# A nanobody on the helix and strand of acetolactate synthase

The surface covered on this target, an acetolactate synthase sequence from Pseudomonas, consists of a helix, a neighbouring strand and the loop between them. It mixes hydrophobic patches with amides, charged groups and exposed backbone. The binder is a 119-residue nanobody with three recognition loops, CDR1 to CDR3. All structures and binding effects here are computed, and none is measured.

Target sequence: MRYLIRAEIDADILCRLLNQFALQGHVPAEVESSRREDWLDIALRVNTLPRYRAEVIAQRMRGMVSVCSVDLHVQGAETVLSAT

Starting nanobody: EVQLVESGGGLVQPGGSLTLSCAASGSISSFNITAWYRQAPGKKRELVAGILGNGLTFYMDSVKGRFTISRDNAKNSVYLQMNSLRAEDTAVYYCAAWLIRGSREFSYWGQGTLVTVSS

Predicted complex (target, then binder):
């Protein structure tokens, strides 16, 4: 499961985004950040997180100051199940 | 209540190496994130690198491949190994701790240590 986030350039935004997982009792498995000219592209991956909780975290991120968009991709879990 | 003390700053030549240390008064294993920030004169503070409580590390693009963050729980310290230093790495470096208590977020900051990269 991956979160694709676009945010304004702000020194604290990545750490605040990471705290959203801790508030729900989870930690990400991968953290990537790339600075563009006027924004940050942030990718967060989690290995095991119920869809309901993943959506709660995404909605909290969308409400944060400096967050422009959050896309939640759950496709990886369904693809793995085809090999069950 | 959390106190962080940075050390290891100094003057170094371009291409050189330096190790910064951050000693904590509270248990660093209780921090959600321990991170290094830097601020050059006249510029905004920026995130450099961080380490999560589970040991996962992350780096900003400007330092990837040159800097390594690590943690020693027995010494209650976080380190930043800086290699291939450049003039643009000149800044005051701050250690910060991010944690959650009672559904509230807290951040704590050290006083900083100066790194100067100059020939």
């Amino acid at each position: 499961m991956r979160y694709l986030i676009r945010a304004e350039i702000d020194a604290d935004i990545l750490c605040r985004l990471l705290n959203q997982f801790a508030l729900q009792g989870h930690v990400p498995a991968e953290v990537e950040s790339s600075r563009r000219e006027d924004w940050l592209d942030i990718a967060l991956r989690v290995n095991t997180l119920p869809r309901y909780r993943a959506e709660v975290i995404a909605q909290r991120m969308r409400g944060m100051v400096s967050v422009c968009s959050v896309d939640l991709h759950v496709q990886g879990a369904e693809t793995v199940l085809s090999a069950t | 209540e959390v106190q962080l003390v940075e050390s290891g700053g100094g003057l170094v030549q371009p291409g050189g190496s330096l190790t910064l240390s951050c000693a904590a008064s509270g248990s660093i294993s209780s921090f959600n994130i321990t991170a290094w920030y830097r601020q050059a004169p006249g510029k905004k503070r920026e995130l450099v690198a961080g380490i999560l409580g589970n040991g996962l590390t992350f780096y900003m693009d400007s330092v990837k491949g040159r800097f390594t963050i690590s943690r020693d729980n027995a010494k209650n310290s976080v380190y930043l190994q800086m290699n291939s230093l450049r003039a643009e790495d000149t800044a005051v470096y701050y250690c910060a701790a991010w944690l959650i208590r009672g559904s509230r977020e807290f951040s704590y900051w050290g006083q900083g240590t100066l790194v100067t990269v100059s020939s």

Numbering runs sequentially along each chain and follows no antibody scheme. Mutations are always in the binder, and each trial starts from the baseline, the best design so far.

## CDR3 and the end of the helix

Trial 1 combines L56G, I100N and E105G. In CDR2, Leu56 rests on target Ala29, Glu30 and Val31. In CDR3, Ile100 lies against target Asn19 and Leu23, and Glu105 hydrogen-bonds to that asparagine. All told, the variant is predicted to bind more strongly, and it becomes the baseline. Binder Asn100 now hydrogen-bonds to both the side chain and backbone of target Asn19, and the backbone of binder Leu99 joins in. These bonds may outweigh the contacts surrendered by the glycines, though no single mutation can be credited.

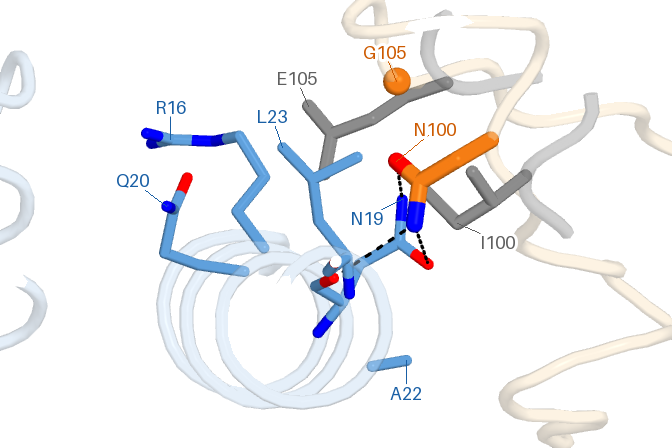
I100N and E105G near target Asn19 and Leu23, with old side chains gray, new ones orange and target residues blue. In every panel, a dashed line is a polar contact in that particular model; the text goes by what most predictions agree on, which may be fewer bonds.

Trial 2 makes N100V and G105E, replacing the asparagine bonded to target Asn19 and a glycine that only grazes it. Predicted engagement of the target wanes sharply, and the baseline stands. Val100 meets target Asn19, Ala22 and Leu23, while Glu105 touches Asn19 without a hydrogen bond. Covering an amide while removing its polar partners may be costly.

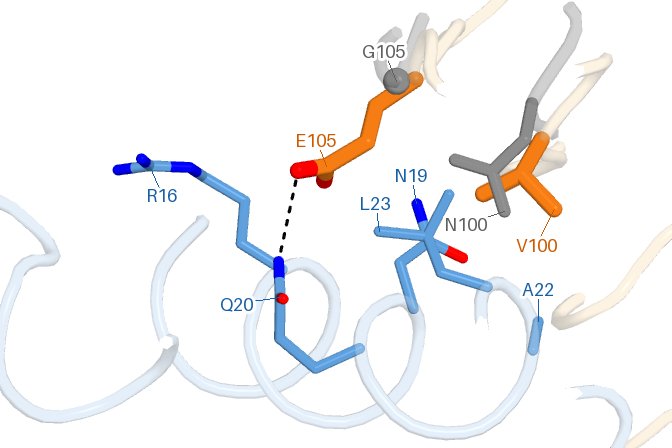
N100V and G105E beside target Asn19, Ala22 and Leu23.

Trial 3 makes the same replacements, N100V and G105E, together with G53S at a CDR2 glycine that has no lasting target contact. Following these mutations, the target is expected to be bound better than by the baseline, and all three are kept. Glu105 now hydrogen-bonds to target Asn19 and Gln20, while binder Asn32 and Asn54 bond to the target backbone at Leu18 and Pro28, respectively. Only G53S separates this variant from the previous one. Since the serine merely brushes target Val27, it probably acts indirectly, perhaps by restraining a flexible loop.

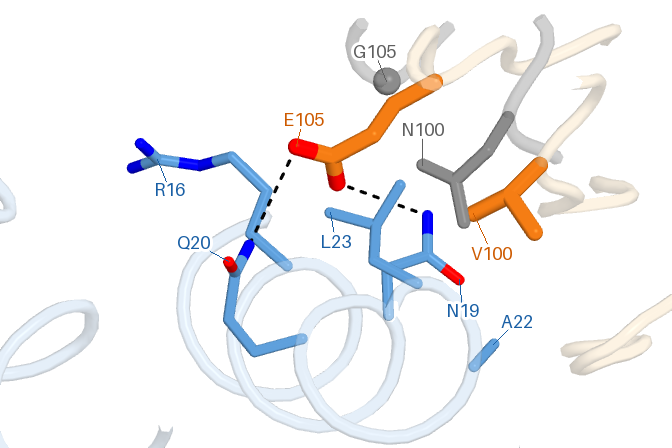
N100V and G105E beside target Asn19, Gln20 and Leu23.

Trial 4 pairs I33M with E105R. Ile33 in CDR1 sits on target Cys15 and Leu18, and Glu105 bonds to target Asn19 and Gln20. Carrying these mutations, the modelled complex appears far less stable than the baseline, which is retained. No reliable binding geometry emerges, but a longer side chain at 33 or the reversed charge at 105 could disturb the fit against the helix.

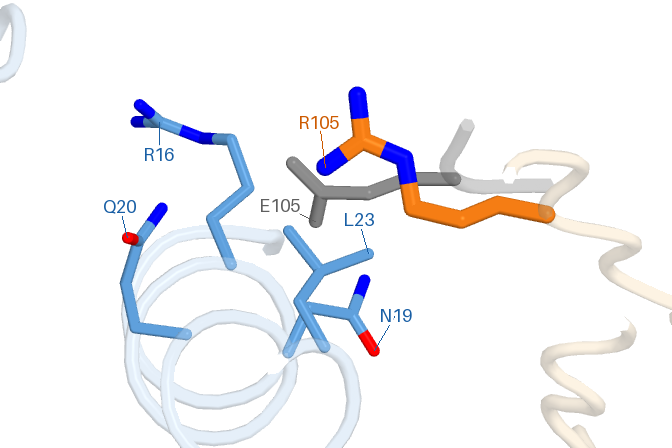
E105R near target Arg16, Asn19 and Gln20.

## CDR2 and the hydrophobic flank

Trial 5 introduces L52F and N54E. Leu52 contacts target Val27 and Val31, and Asn54 touches Val27 while bonding to the target's Pro28 backbone. All told, the variant is predicted to bind far more weakly and is set aside. Its placement is uncertain. The ring may crowd the flank, and a charged glutamate cannot donate a hydrogen bond as asparagine can.

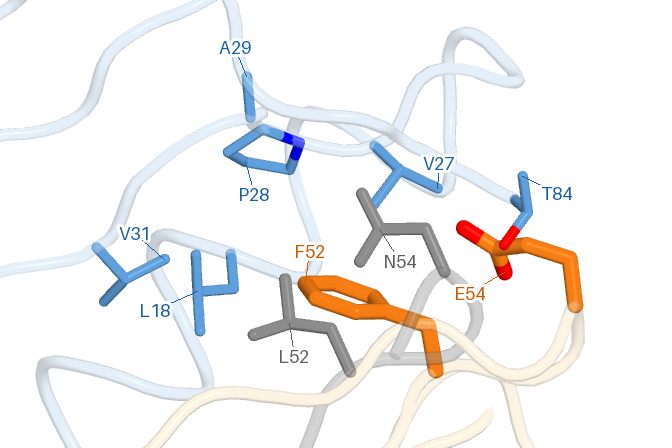
L52F and N54E near target Val27, Pro28 and Val31.

Trial 6 combines F58V, L99T and V100P. Phe58 in CDR2 covers target Leu14, Leu18 and Val31. In CDR3, Leu99 skims target Asn19, and Val100 meets target Asn19, Ala22 and Leu23. Computed engagement falls steeply, leaving the baseline in place. The new contacts cannot be assigned, but valine is probably too small to bridge helix and strand, and proline may distort CDR3.

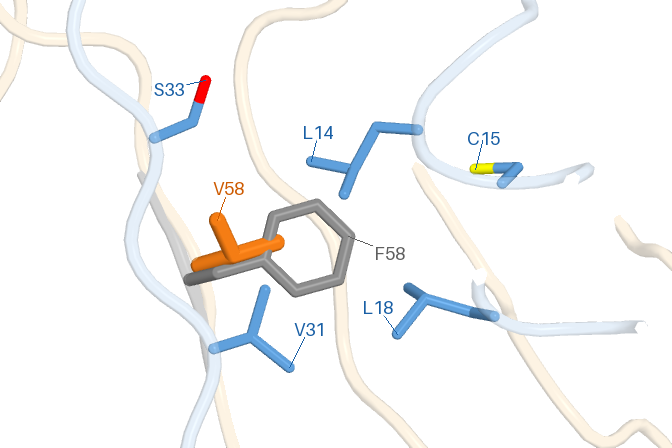
F58V laid onto the baseline pose, near target Leu14, Leu18 and Val31.

Trial 7 makes S53V, N54V and E105F. Ser53 brushes target Val27, Asn54 bonds to the target's Pro28 backbone, and Glu105 bonds to target Asn19 and Gln20. Following these mutations, the target is expected to be bound far worse than by the baseline, so none is kept. No dependable pose results. All three new side chains lack hydrogen-bonding groups, a plausible cause.

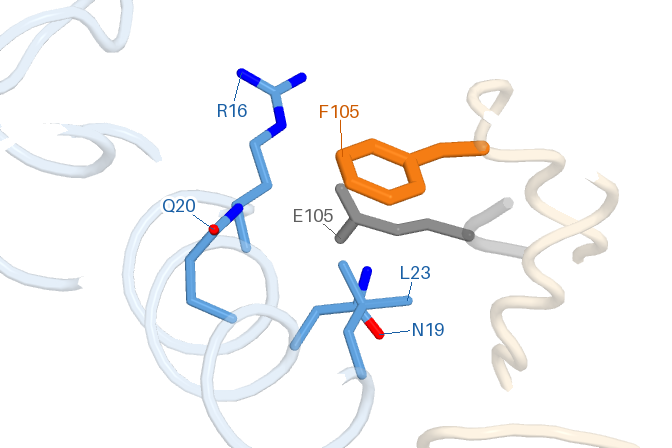
E105F near target Asn19, Gln20 and Leu23.

## Rim contacts and their neighbours

Trial 8 brings A35V, Y59T and R104Q, one in each CDR. The old residues lightly touch target Cys15, Ser33 and Leu23, respectively. Carrying these mutations, the modelled complex appears far less stable, and the baseline holds. The variant has no well-defined pose, and such faint original contacts do not explain the loss.

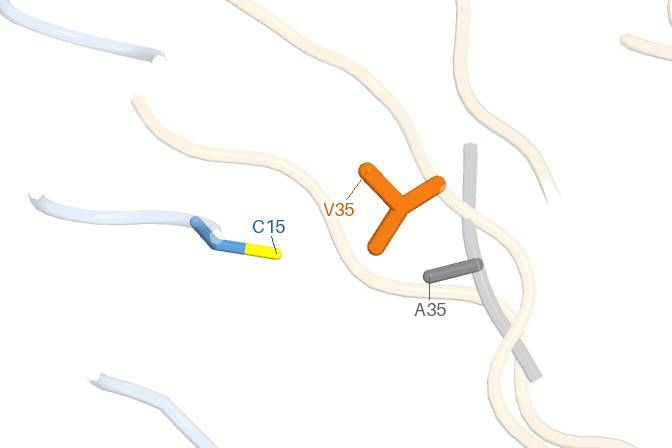
A35V beside target Cys15.

Trial 9 pairs N54Q with S103R. Asn54 contacts target Val27 and the Pro28 backbone, while Ser103 in CDR3 just reaches target Leu23. All told, the variant is predicted to bind far more weakly and is dropped. Gln54 still touches target Val27 but lacks the backbone hydrogen bond, and binder Asn32 loses its bond to target Leu18. Arg103 remains marginal. Glutamine's extra methylene may misplace the amide, although the arginine could also contribute.

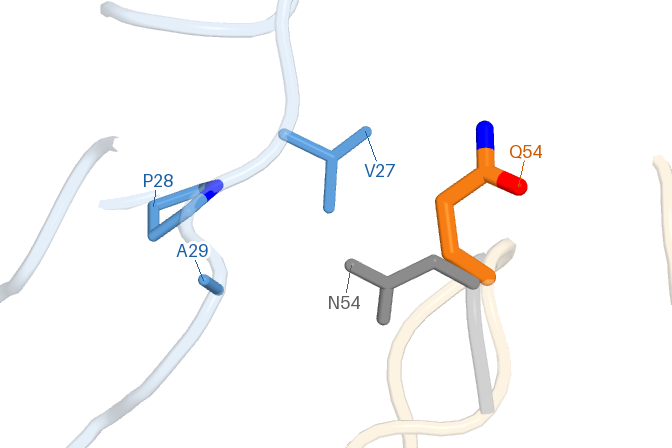
N54Q near target Val27, Pro28 and Ala29.

Trial 10 makes F58M and E105T, changing the ring over target Leu14, Leu18 and Val31 and the carboxylate bonded to target Asn19 and Gln20. Predicted engagement weakens greatly, and the baseline is unchanged. The contacts are unresolved, but methionine lacks the ring's broad, rigid face, and threonine is probably too short to reach both amides.

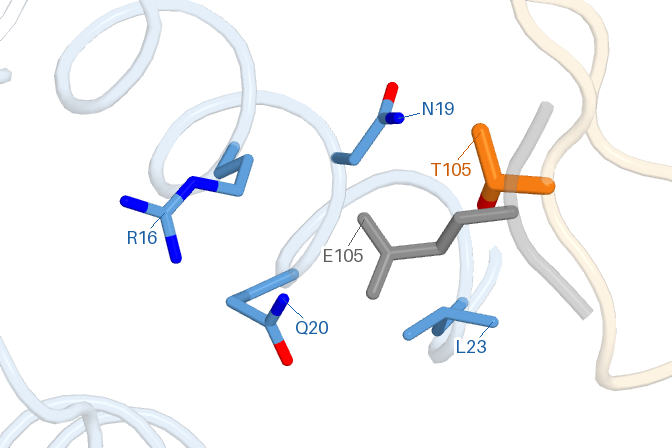
E105T laid onto the baseline pose, near target Asn19 and Gln20.

Trial 11 combines L52K, S53A and L99V. Leu52 lies against target Val27 and Val31, while Ser53 and Leu99 graze target Val27 and Asn19, respectively. Following these mutations, the target is expected to be bound far worse, and the baseline stays. The binder cannot be placed reliably. Lysine may bring charge into a hydrophobic patch, and alanine removes a hydroxyl that might support CDR2.

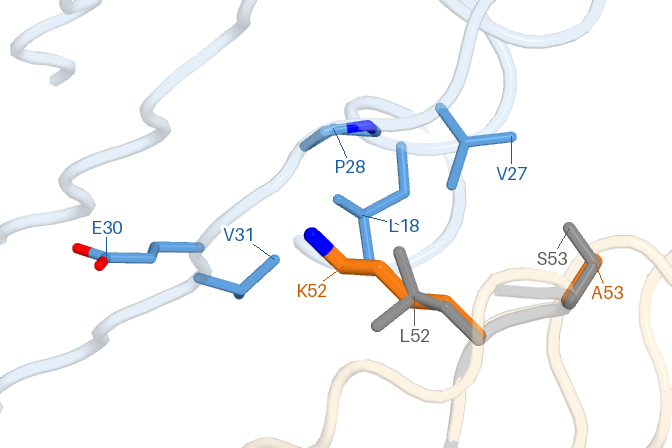
L52K and S53A laid onto the baseline pose, near target Leu18, Val27 and Val31.

## The loops around the middle of the helix

Trial 12 introduces N32T, W98F and E105D. Asn32 in CDR1 bonds to target Asn19 and the Leu18 backbone and touches target Ala22. Trp98 in CDR3 spans target Asp12, Cys15 and Arg16, and Glu105 bonds to target Asn19 and Gln20. Carrying these mutations, the modelled complex appears far less stable than the baseline, which remains. No trustworthy geometry is available, though the smaller ring and shorter acid may fall short of their partners.

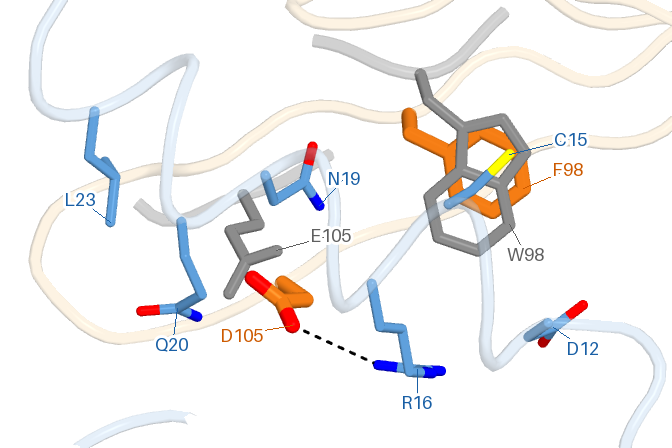
E105D and W98F near target Asp12, Cys15, Arg16, Asn19 and Gln20.

Trial 13 makes L52D, S53A and G102S. Leu52 rests on target Val27 and Val31, Ser53 brushes the first of these, and Gly102 in CDR3 skims target Leu23. All told, the variant is predicted to bind far more weakly and is discarded. Its pose is uncertain. As with lysine, burying a charge at 52 may be costly, but both variants also carry S53A, so the causes cannot be separated.

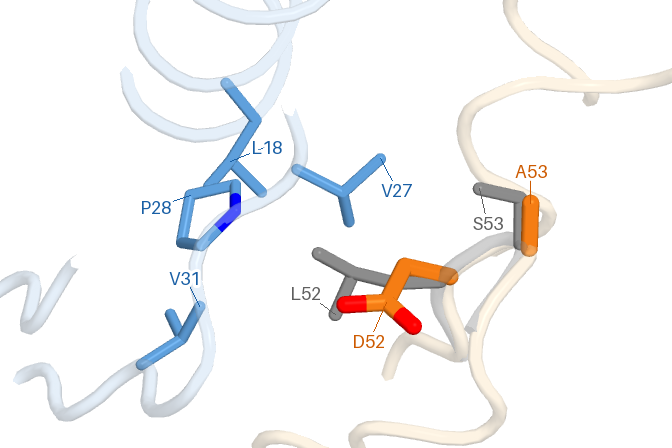
L52D and S53A laid onto the baseline pose, near target Leu18, Val27 and Val31.

Trial 14 combines N32I, L99P and V100I around target Asn19, which binder Asn32 hydrogen-bonds, Leu99 grazes and Val100 covers. Computed engagement declines sharply, and the baseline is kept. No clear arrangement is found. Isoleucine at 32 removes a polar partner for the helix, while proline and the added bulk at 100 may reshape CDR3.

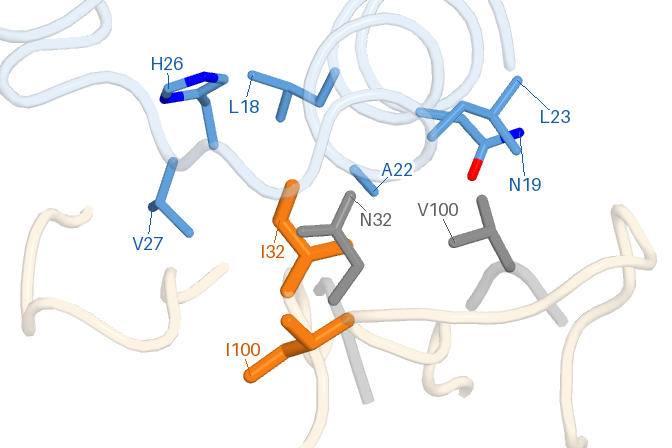
N32I and V100I near target Leu18, Asn19, Ala22 and Leu23.

Trial 15 pairs N32T with I33V. Asn32 bonds to target Asn19 and the Leu18 backbone, and Ile33 sits on target Cys15 and Leu18. Following these mutations, the target is expected to be bound better, and the variant becomes the baseline. Thr32 gives up the backbone bond but keeps the one to target Asn19 and fits against target Leu18, Asn19 and Ala22. Val33 retains isoleucine's partners. The compact, branched pair may sit more snugly on the helix, though neither mutation is tested alone.

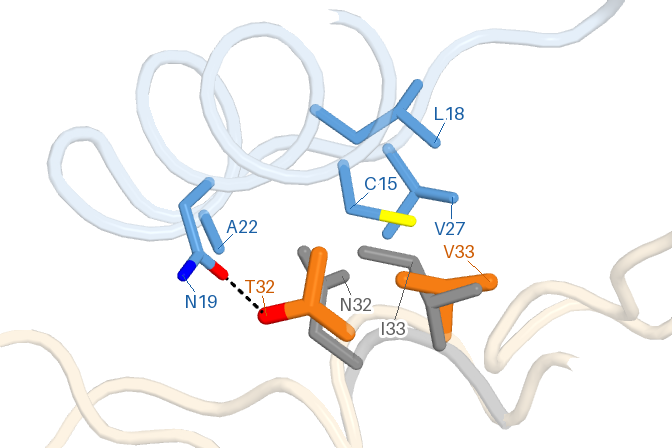
N32T and I33V near target Cys15, Leu18, Asn19 and Ala22.

Trial 16 makes T32S, W98F and E105D. Thr32 contacts target Leu18, Asn19 and Ala22, Trp98 covers target Asp12, Cys15 and Arg16, and Glu105 bonds to target Asn19 and Gln20. Carrying these mutations, the modelled complex appears far less stable, and none is adopted. Its geometry is unresolved. The parallel with trial 12 casts suspicion on W98F and E105D, although losing threonine's methyl may also matter.

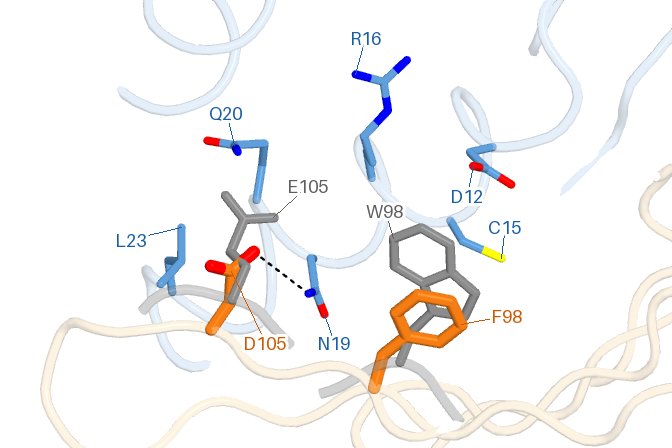
E105D and W98F beside target Asp12, Cys15, Arg16, Asn19 and Gln20.

Trial 17 combines V33I, S53G and V100I. Val33 meets target Cys15 and Leu18, Ser53 just reaches target Val27, and Val100 covers target Asn19, Ala22 and Leu23. All told, the variant is predicted to bind far more weakly, so the baseline stands. No contacts can be trusted. The loss fits the indirect role inferred for Ser53, though the larger isoleucines may share responsibility.

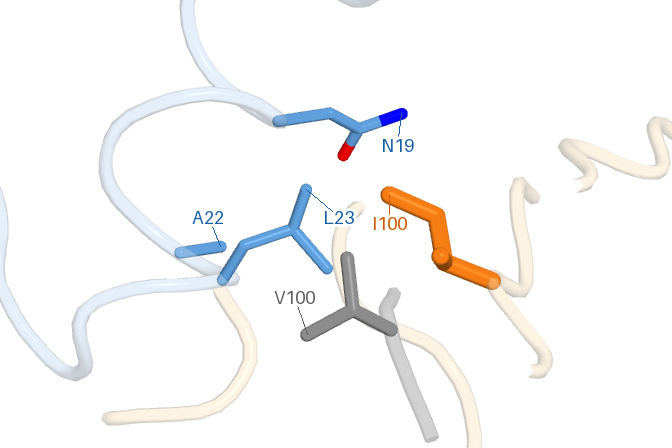
V100I beside target Asn19, Ala22 and Leu23.

Trial 18 introduces T32N, V33I and W98D. Thr32 and Val33 together cover target Cys15, Leu18, Asn19 and Ala22, and Trp98 spans target Asp12, Cys15 and Arg16. Predicted engagement wanes greatly, and the baseline is retained. The variant has no reliable pose, yet it differs from the trial 3 design only by W98D. Aspartate probably forfeits the broad aromatic contact while placing negative charge near target Asp12.

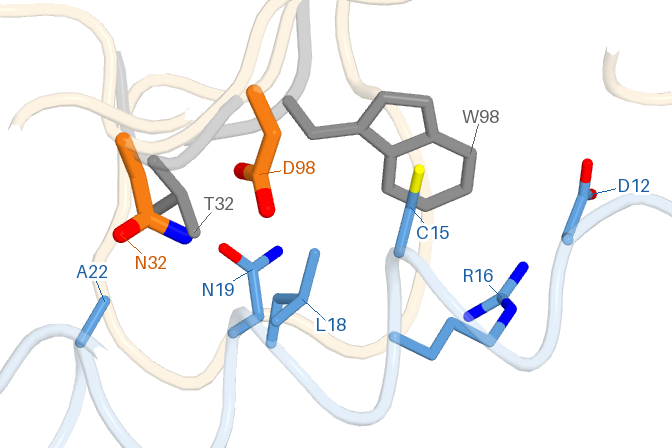
T32N and W98D laid onto the baseline pose, near target Asp12, Cys15, Arg16 and Asn19.

## The whole interface

The best design overall comes from trial 15. It carries N32T, I33V, G53S, L56G and I100V, has a confidently modelled interface, and is predicted to bind far better than the starting nanobody.

Final nanobody: EVQLVESGGGLVQPGGSLTLSCAASGSISSFTVTAWYRQAPGKKRELVAGILSNGGTFYMDSVKGRFTISRDNAKNSVYLQMNSLRAEDTAVYYCAAWLVRGSREFSYWGQGTLVTVSS

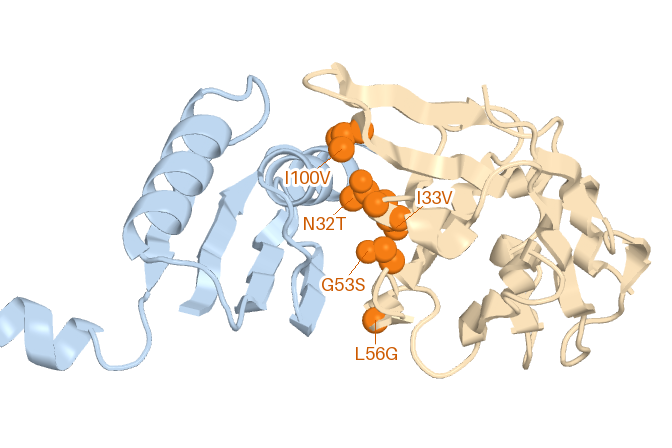
The final complex, with the target pale blue, the binder pale orange and side chains that differ from the start as orange spheres.

The predictions favor a binder that surrounds target Asn19 with both polar partners and compact packing. Binder Thr32 and a full-length glutamate at 105 supply the hydrogen bonds, while valines at 33 and 100 fit against the helix. Large aromatics at binder positions 98 and 58 cover the start of the helix and bridge it to the strand. In CDR2, the favored combination is an aliphatic residue at 52, serine at 53 and a short amide at 54 that reaches the target's Pro28 backbone. The binder's framework adds contacts that no trial varies, including a salt bridge from Arg45 to target Asp12 and a hydrogen bond from Asp61 to the backbone of target Arg35.

The predictions disfavor charge or extra bulk at binder position 52, smaller side chains at 58 and 98, and purely hydrophobic ones at 32, 54 and 105. They also argue against lengthening the amide at 54 or replacing Ser53 when Glu105 is present. Most of these preferences rest on mutations made together, so they apply more securely to the combinations than to any one residue.